Substitutions in a nanobody against a Mesorhizobium YCII-related protein

The target is a YCII-related domain-containing protein from an unclassified Mesorhizobium. Every structure and outcome here is computed, so each statement about binding is a prediction, never a measurement.

Target sequence: MSTFREAVHASEQESTQGMLGLLVYALLLEKTPLWNEDAGGRIARIGEHIGYYAELERQNKVFLAGPFVDDPDHPDGMILLKVASEAEAHEIAQGDIFHVLKYRTYRVRPWLINKGALDLSVHFSDRSFNLA

Starting nanobody: QVQLVESGGGLVQAGGSLRLSCAASGSISRILIMGWYRQAPGKERELVAAITSSGKIIYADSVKGRFTISRDNAKNTVYLQMNSLKPEDTAVYYCNFDAIPRPGGWYNEYDYWGKGTPVTVSS

Modelled complex:
């Protein structure tokens, strides 16, 4: 019985061979009513919020981040974290000043990235690049 | 099941002091944020003070210099020392803890609130 189950697991691993298999933790960020009710306080802290994730990006802990743009009155967002555990993702989310002050709540979802593509143009003479 | 229990509220004359405390009962994992919020009748709930596990402290402008937040991690307890109280401080005070969810399984259960303790400041 255990040998059969081991063979089934090995076959499933072989069927996903060659996929990227990059595990990230998605932070799904949702605004609270306070987002608009205390816009002044939020705006006063936006530099700290931006700097927090910029530093995490420099540490290679942020893979991608950005707002959803389908609701201009209540823009939520998503941050894909390249971190070692779900607990570390929670630590990062709770360290955001916008979370500490309750302008946003969050959910963590582990997400396995198997496919994707990037096209890059790199221009040596002016040290620039273009991404789509 | 985690319950937050506030204590220390009551009636006090303007200029007086109160000390609120809030402790978690039950099994709770590492608590990263402890805070106090208040809600006066007919108003929205507002931040009073928050303290993080790294020691960062944030106060509402209306209470800076009068209120002091502190935490005791060994007891999973947060305190609010309220001095120089004003009638405008009259509200129900709620404690709030955010903690790392326990490992294993599907959960995003990290946010805990107390039932509140009334504070009345008479003029």
């Amino acid at each position: 019985m255990s040998t059969f189950r081991e063979a089934v697991h090995a076959s499933e691993q072989e069927s996903t061979q060659g996929m990227l298999g990059l595990l990230v933790y998605a932070l799904l960020l949702e605004k609270t009513p306070l987002w608009n009710e205390d816009a002044g306080g939020r705006i006063a802290r936006i530099g700290e919020h931006i700097g927090y994730y910029a530093e995490l990006e420099r540490q290679n802990k942020v893979f991608l981040a950005g707002p959803f743009v389908d609701d201009p009155d209540h823009p939520d967002g998503m941050i894909l974290l390249k971190v070692a555990s779900e607990a570390e993702a929670h630590e990062i989310a709770q360290g955001d000043i916008f979370h500490v002050l309750k302008y946003r709540t969050y959910r963590v979802r582990p997400w396995l990235i198997n496919k994707g593509a990037l096209d890059l143009s790199v221009h040596f003479s002016d040290r620039s690049f273009n991404l789509a | 099941q985690v319950q937050l229990v506030e204590s220390g509220g009551g009636l006090v004359q303007a200029g007086g002091s109160l000390r609120l405390s809030c402790a978690a009962s039950g099994s709770i994992s590492r608590i990263l944020i402890m805070g106090w919020y208040r809600q006066a009748p007919g108003k929205e709930r507002e931040l009073v003070a928050a303290i993080t596990s790294s020691g960062k402290i944030i106060y509402a402008d209306s209470v800076k210099g009068r209120f002091t937040i502190s935490r005791d991690n060994a007891k999973n307890t947060v305190y609010l020392q309220m001095n120089s109280l004003k009638p405008e401080d009259t509200a129900v005070y709620y404690c709030n803890f955010d903690a790392i969810p326990r490992p294993g399984g599907w959960y995003n259960e990290y946010d805990y609130w107390g039932k509140g303790t009334p504070v009345t400041v008479s003029s």

Numbering runs sequentially along each chain, not by an antibody scheme. The binder's CDR1 and CDR2 lie along a helical stretch of the target from E91 to L101. CDR3 reaches from target H90 to the strand around Y106, and binder Y37, N96, D98, D111 and W113 gather around target K102. This design is the first parent sequence, and any mutant predicted to beat the parent replaces it.

The first mutant changes P to V at position 101 and Y to Q at 110. Predicted affinity decreases sharply relative to the parent sequence. Binder P101 rests on target H90, while Y110 lies against target H99 and Y106 and hydrogen-bonds to the latter's backbone. The mutant has no reliable pose, but losing loop rigidity or aromatic surface could explain the drop.

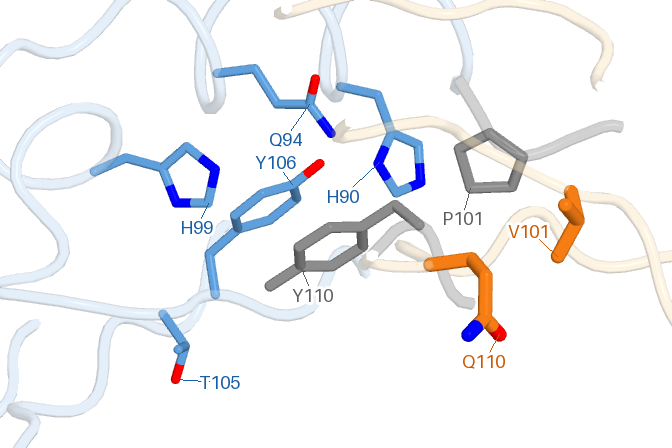
Y110Q and P101V near target H90, H99 and Y106, with old side chains gray, new ones orange and target residues blue. Throughout, dashed lines are the polar contacts of just the one model drawn; the text counts only contacts that most of the models share.

Next come A to E at position 50, N to L at 96 and D to W at 98. The way I see it, this is a large loss for predicted binding. Binder A50 only grazes target V100, but N96 and D98 both engage target K102, and D98 also bonds to H99. No dependable complex emerges, perhaps because greasy side chains replace two of the lysine's polar partners.

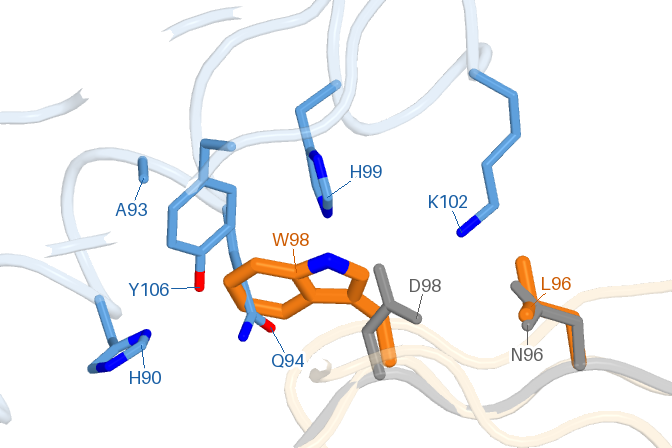
D98W and N96L laid onto the earlier pose, near target H99 and K102.

Now take I to E at position 58 and N to W at 108. Think of this as a major downgrade to modelled binding. Binder I58 nestles against target I97 and L101, and N108 touches target R107 and bonds to the V108 backbone. The mutant cannot be placed with confidence, though a charge plausibly suits that hydrophobic patch poorly.

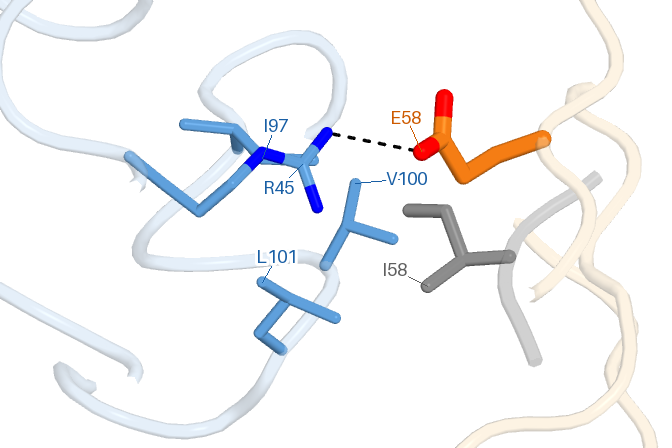
I58E near target I97, V100 and L101.

In CDR1, R goes to N at position 30 and L to I at 32. Predicted affinity falls steeply. Binder R30 forms a salt bridge with target E91, and L32 leans on E91 and Q94. Asparagine drops the charge and isoleucine branches closer to the backbone, but without a trustworthy pose the cause stays open.

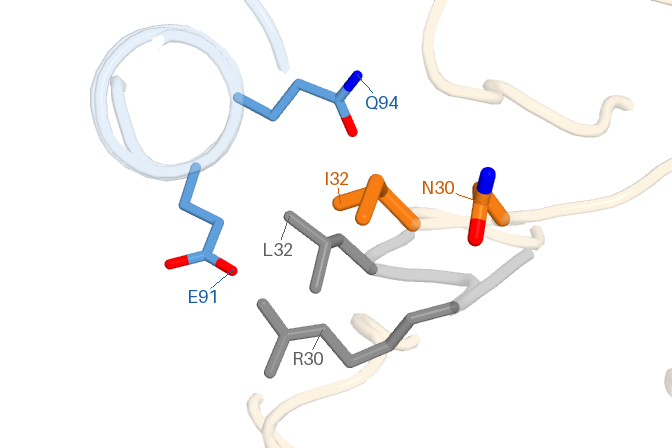
L32I and R30N near target E91 and Q94.

Another mutant pairs I to L at position 100 with Y to S at 107. As I see it, this is a gain for predicted binding, and both substitutions carry forward. Binder L100 keeps target H90 but gives up A87 and E91. Where Y107 merely brushed target E86, S107 pairs backbone to backbone with target Y106, and binder W106 settles onto target L28, E30 and T105. The smaller residue may let CDR3 lie along the strand, offsetting a lost backbone bond from binder A99 to target Q94.

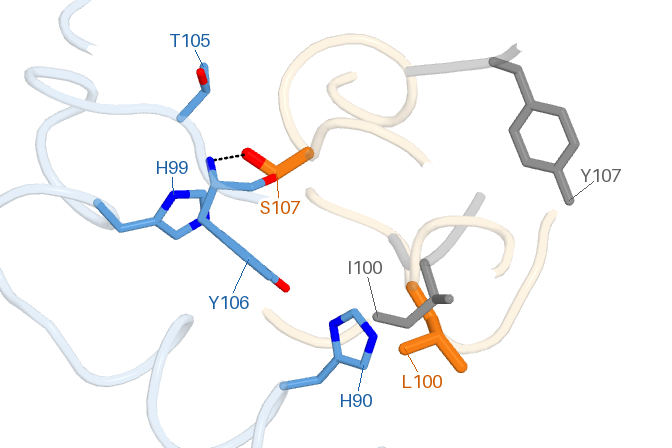
Y107S and I100L near target H90 and Y106, with the old binder laid onto the new pose.

On this parent, T becomes I at position 52 and A becomes L at 99. Count this as an upgrade to modelled binding, so both stay. Binder I52 only skims target Q94, G95 and V100, and position 99 has no steady contact before or after. The benefit may be indirect: binder S53 gains a hydrogen bond to target Q94 and G104 a backbone bond to target R107, although K56 loses its salt bridge to target E48.

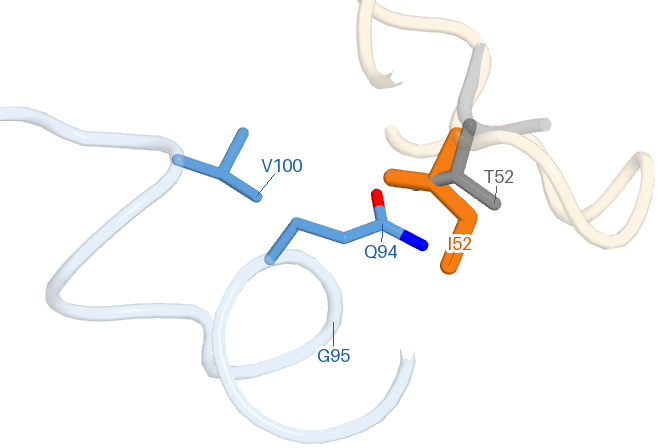
T52I near target Q94, G95 and V100.

Next, P changes to H at position 101 and W to S at 106. Against the parent sequence, predicted affinity decreases greatly. Binder P101 sits on target H90, and W106 spreads across target L28, E30 and T105 to R107. No credible pose remains; serine probably cannot cover that surface, though losing the proline may also matter.

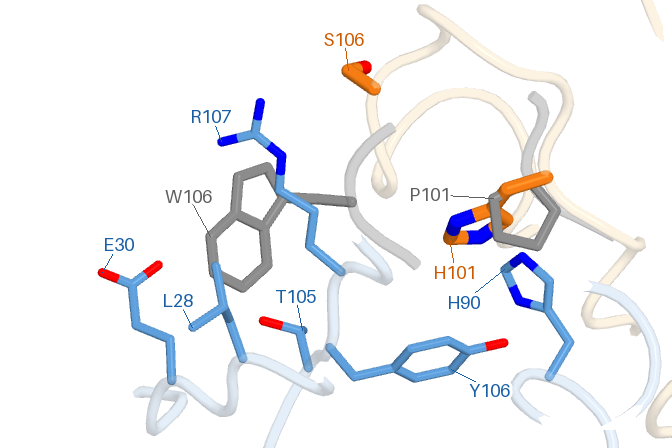
W106S and P101H laid onto the earlier pose, near target L28, E30, H90 and Y106.

The following mutant has I to N at position 52, S to L at 53 and N to L at 108. I read this as a loss for predicted binding. Binder N52 sits closer against target Q94, and L108 trades packing for a backbone bond with target T105. However, L53 cannot keep serine's hydrogen bond to Q94, and binder G104 releases target R107, which may outweigh the additions.

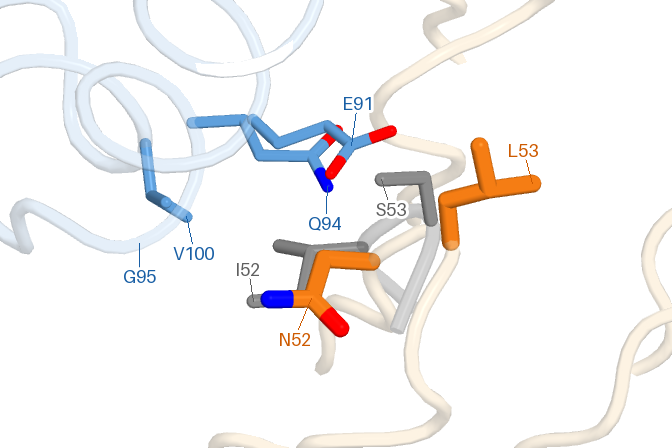
I52N and S53L near target E91, Q94 and V100.

Consider D to Q at position 98 and L to H at 100. Think of these as a downgrade to computed binding. Binder H100 touches target H90 as leucine did. Q98 keeps the hydrogen bond to target H99 but loses the salt bridge to K102, so removing negative charge near that lysine is one possible cause.

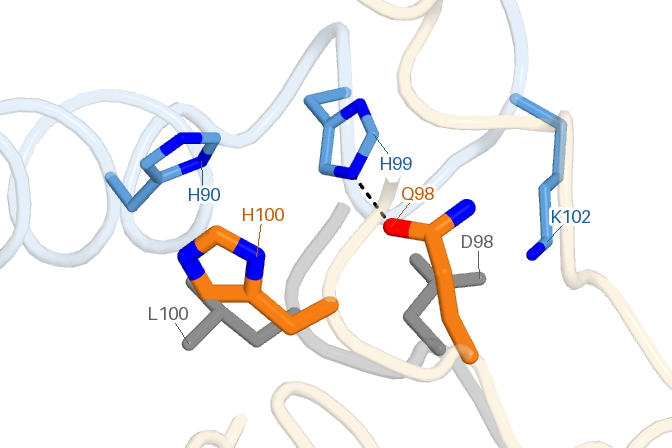
D98Q and L100H near target H90, H99 and K102.

Within CDR3, G goes to K at position 104 and G to P at 105. Predicted affinity decreases. The glycines lay by target Y106 and R107, with G104 bonding to R107, whereas neither replacement makes steady contact. The pose shifts and binder W106 leaves target L28 and E30, suggesting that the loop relies on glycine's flexibility.

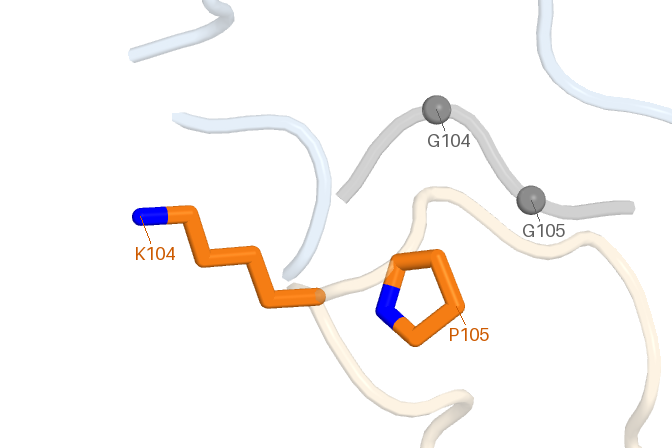
G104K and G105P, with the old binder laid onto the new pose.

Then come S to T at position 53 and N to K at 108. To my eye, this is a loss for modelled binding. Binder K108 still touches target T105 and adds a salt bridge to E30, while T53 leans on target E91 instead of bonding to Q94. That missing bond may cost more than the new charge pair returns.

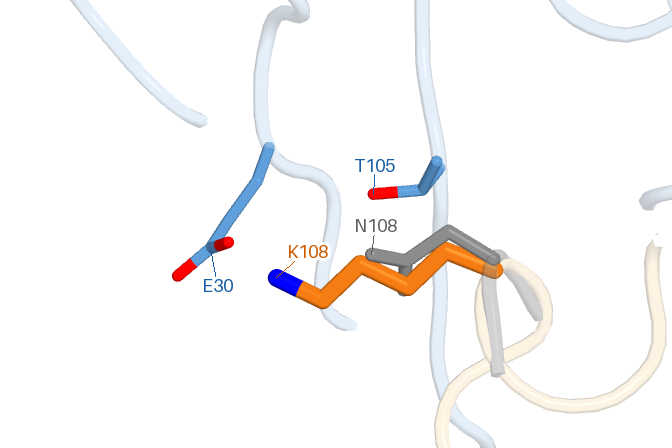
N108K near target E30 and T105.

Now L becomes Q at position 32, Y becomes F at 59 and D becomes E at 98. Regard this as an upgrade to predicted binding, and all three join the parent sequence. Binder Q32 stays against target Q94 and adds a hydrogen bond to Y106, while F59 loses a backbone bond to target R45. E98 gives up the K102 salt bridge but stays acidic, and now presses against target H99 as well as bonding to it. Binder S53 gains a bond to target E91 as R30 lets go of it. The new contacts apparently outweigh the losses, with no single substitution earning the credit.

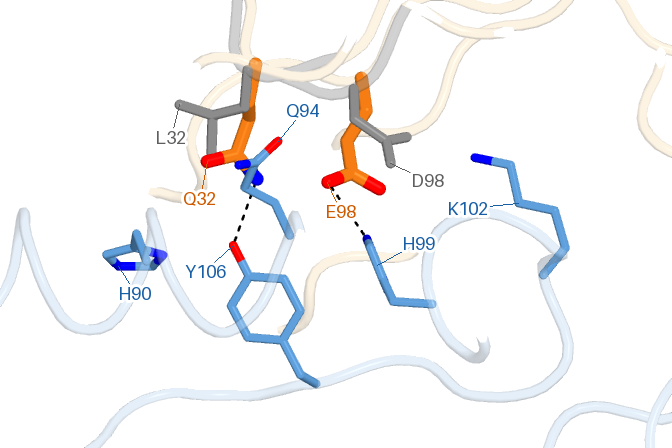
D98E and L32Q near target Q94, H99, K102 and Y106.

The next mutant carries S to F at position 54 and S to K at 107. Predicted affinity drops far below the parent's. Binder F54 firms up a faint contact with target E91. K107 keeps the backbone pairing with target Y106 and reaches H99, but brings positive charge close to K102. Binder E98 switches from H99 to that lysine, so repulsion and the lost histidine contacts are plausible causes.

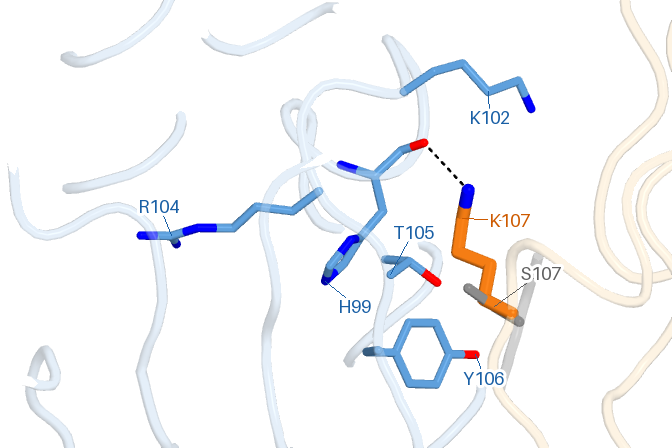
S107K near target H99, K102 and Y106.

Take E to F at position 98 with N to L at 108. The way I see it, predicted binding suffers a large loss. Binder L108 touches target T105 as asparagine did. F98 lies against target Q94, H99 and Y106, but the hydrogen bond to H99 disappears, as does binder Q32's bond to Y106. Aromatic bulk seems a poor exchange for these polar links.

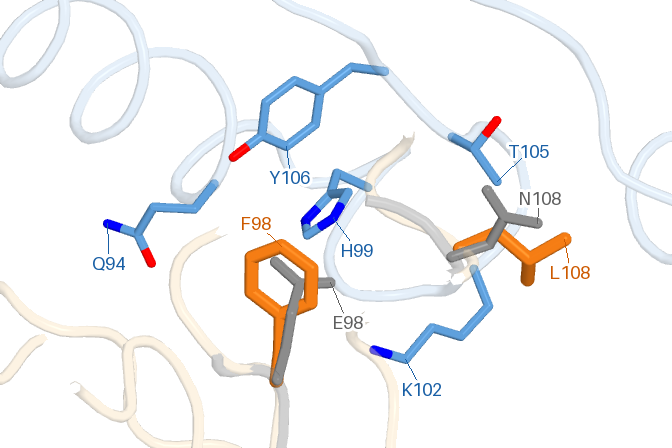
E98F and N108L near target Q94, H99, T105 and Y106.

Another mutant combines I to Y at position 33, S to L at 107 and D to Y at 111. Think of it as a severe downgrade to modelled binding. Binder I33 skirts target Q94, H99 and V100, S107 pairs with target Y106, and D111 forms a salt bridge with K102. No convincing pose is found, so crowding and lost charge are only candidate explanations.

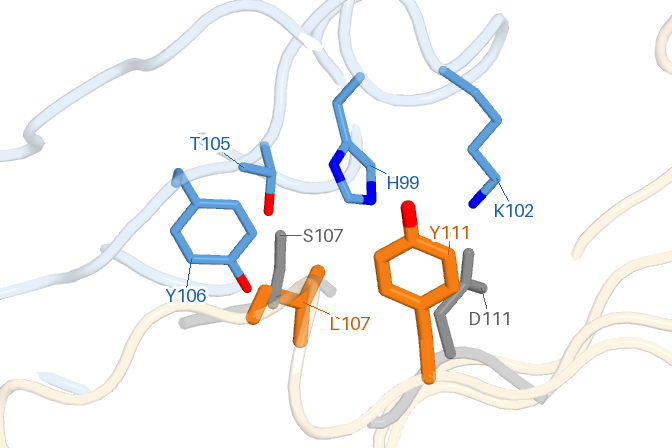
S107L and D111Y near target H99, K102 and Y106.

The best design overall carries Q32, I52, F59, E98, L99, L100 and S107. It has a confidently modelled interface and is predicted to bind far better than the start.

Final nanobody: QVQLVESGGGLVQAGGSLRLSCAASGSISRIQIMGWYRQAPGKERELVAAIISSGKIIFADSVKGRFTISRDNAKNTVYLQMNSLKPEDTAVYYCNFELLPRPGGWSNEYDYWGKGTPVTVSS

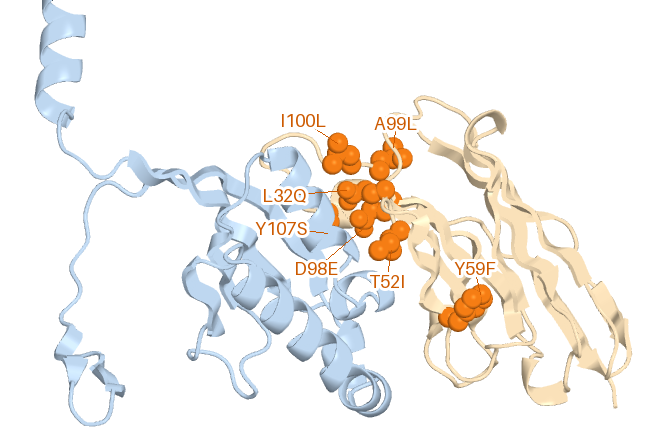
The whole final complex, with the target pale blue, the binder pale orange and side chains that differ from the start as orange spheres.

Since substitutions always came in groups, preferences at single positions are inferences. The predictions favor a CDR3 that lies along the target's T105 to R107 strand, with flexible glycines at binder positions 104 and 105, a broad aromatic at 106 and a small residue at 107. They favor an acid at binder 98 beside target H99, and N96 and D111 around target K102, flanked by aromatic Y37 and W113. Binder Q32 and S53 supply hydrogen bonding around target Y106, E91 and Q94, while nonpolar I58, L100 and P101 cover target I97, V100 and H90.

The predictions disfavor positive charge near target K102, hydrophobic replacements for its polar partners, charge at binder 58 and larger residues at binder 53 or 107. An added salt bridge or extra packing does not, on its own, signal better predicted binding.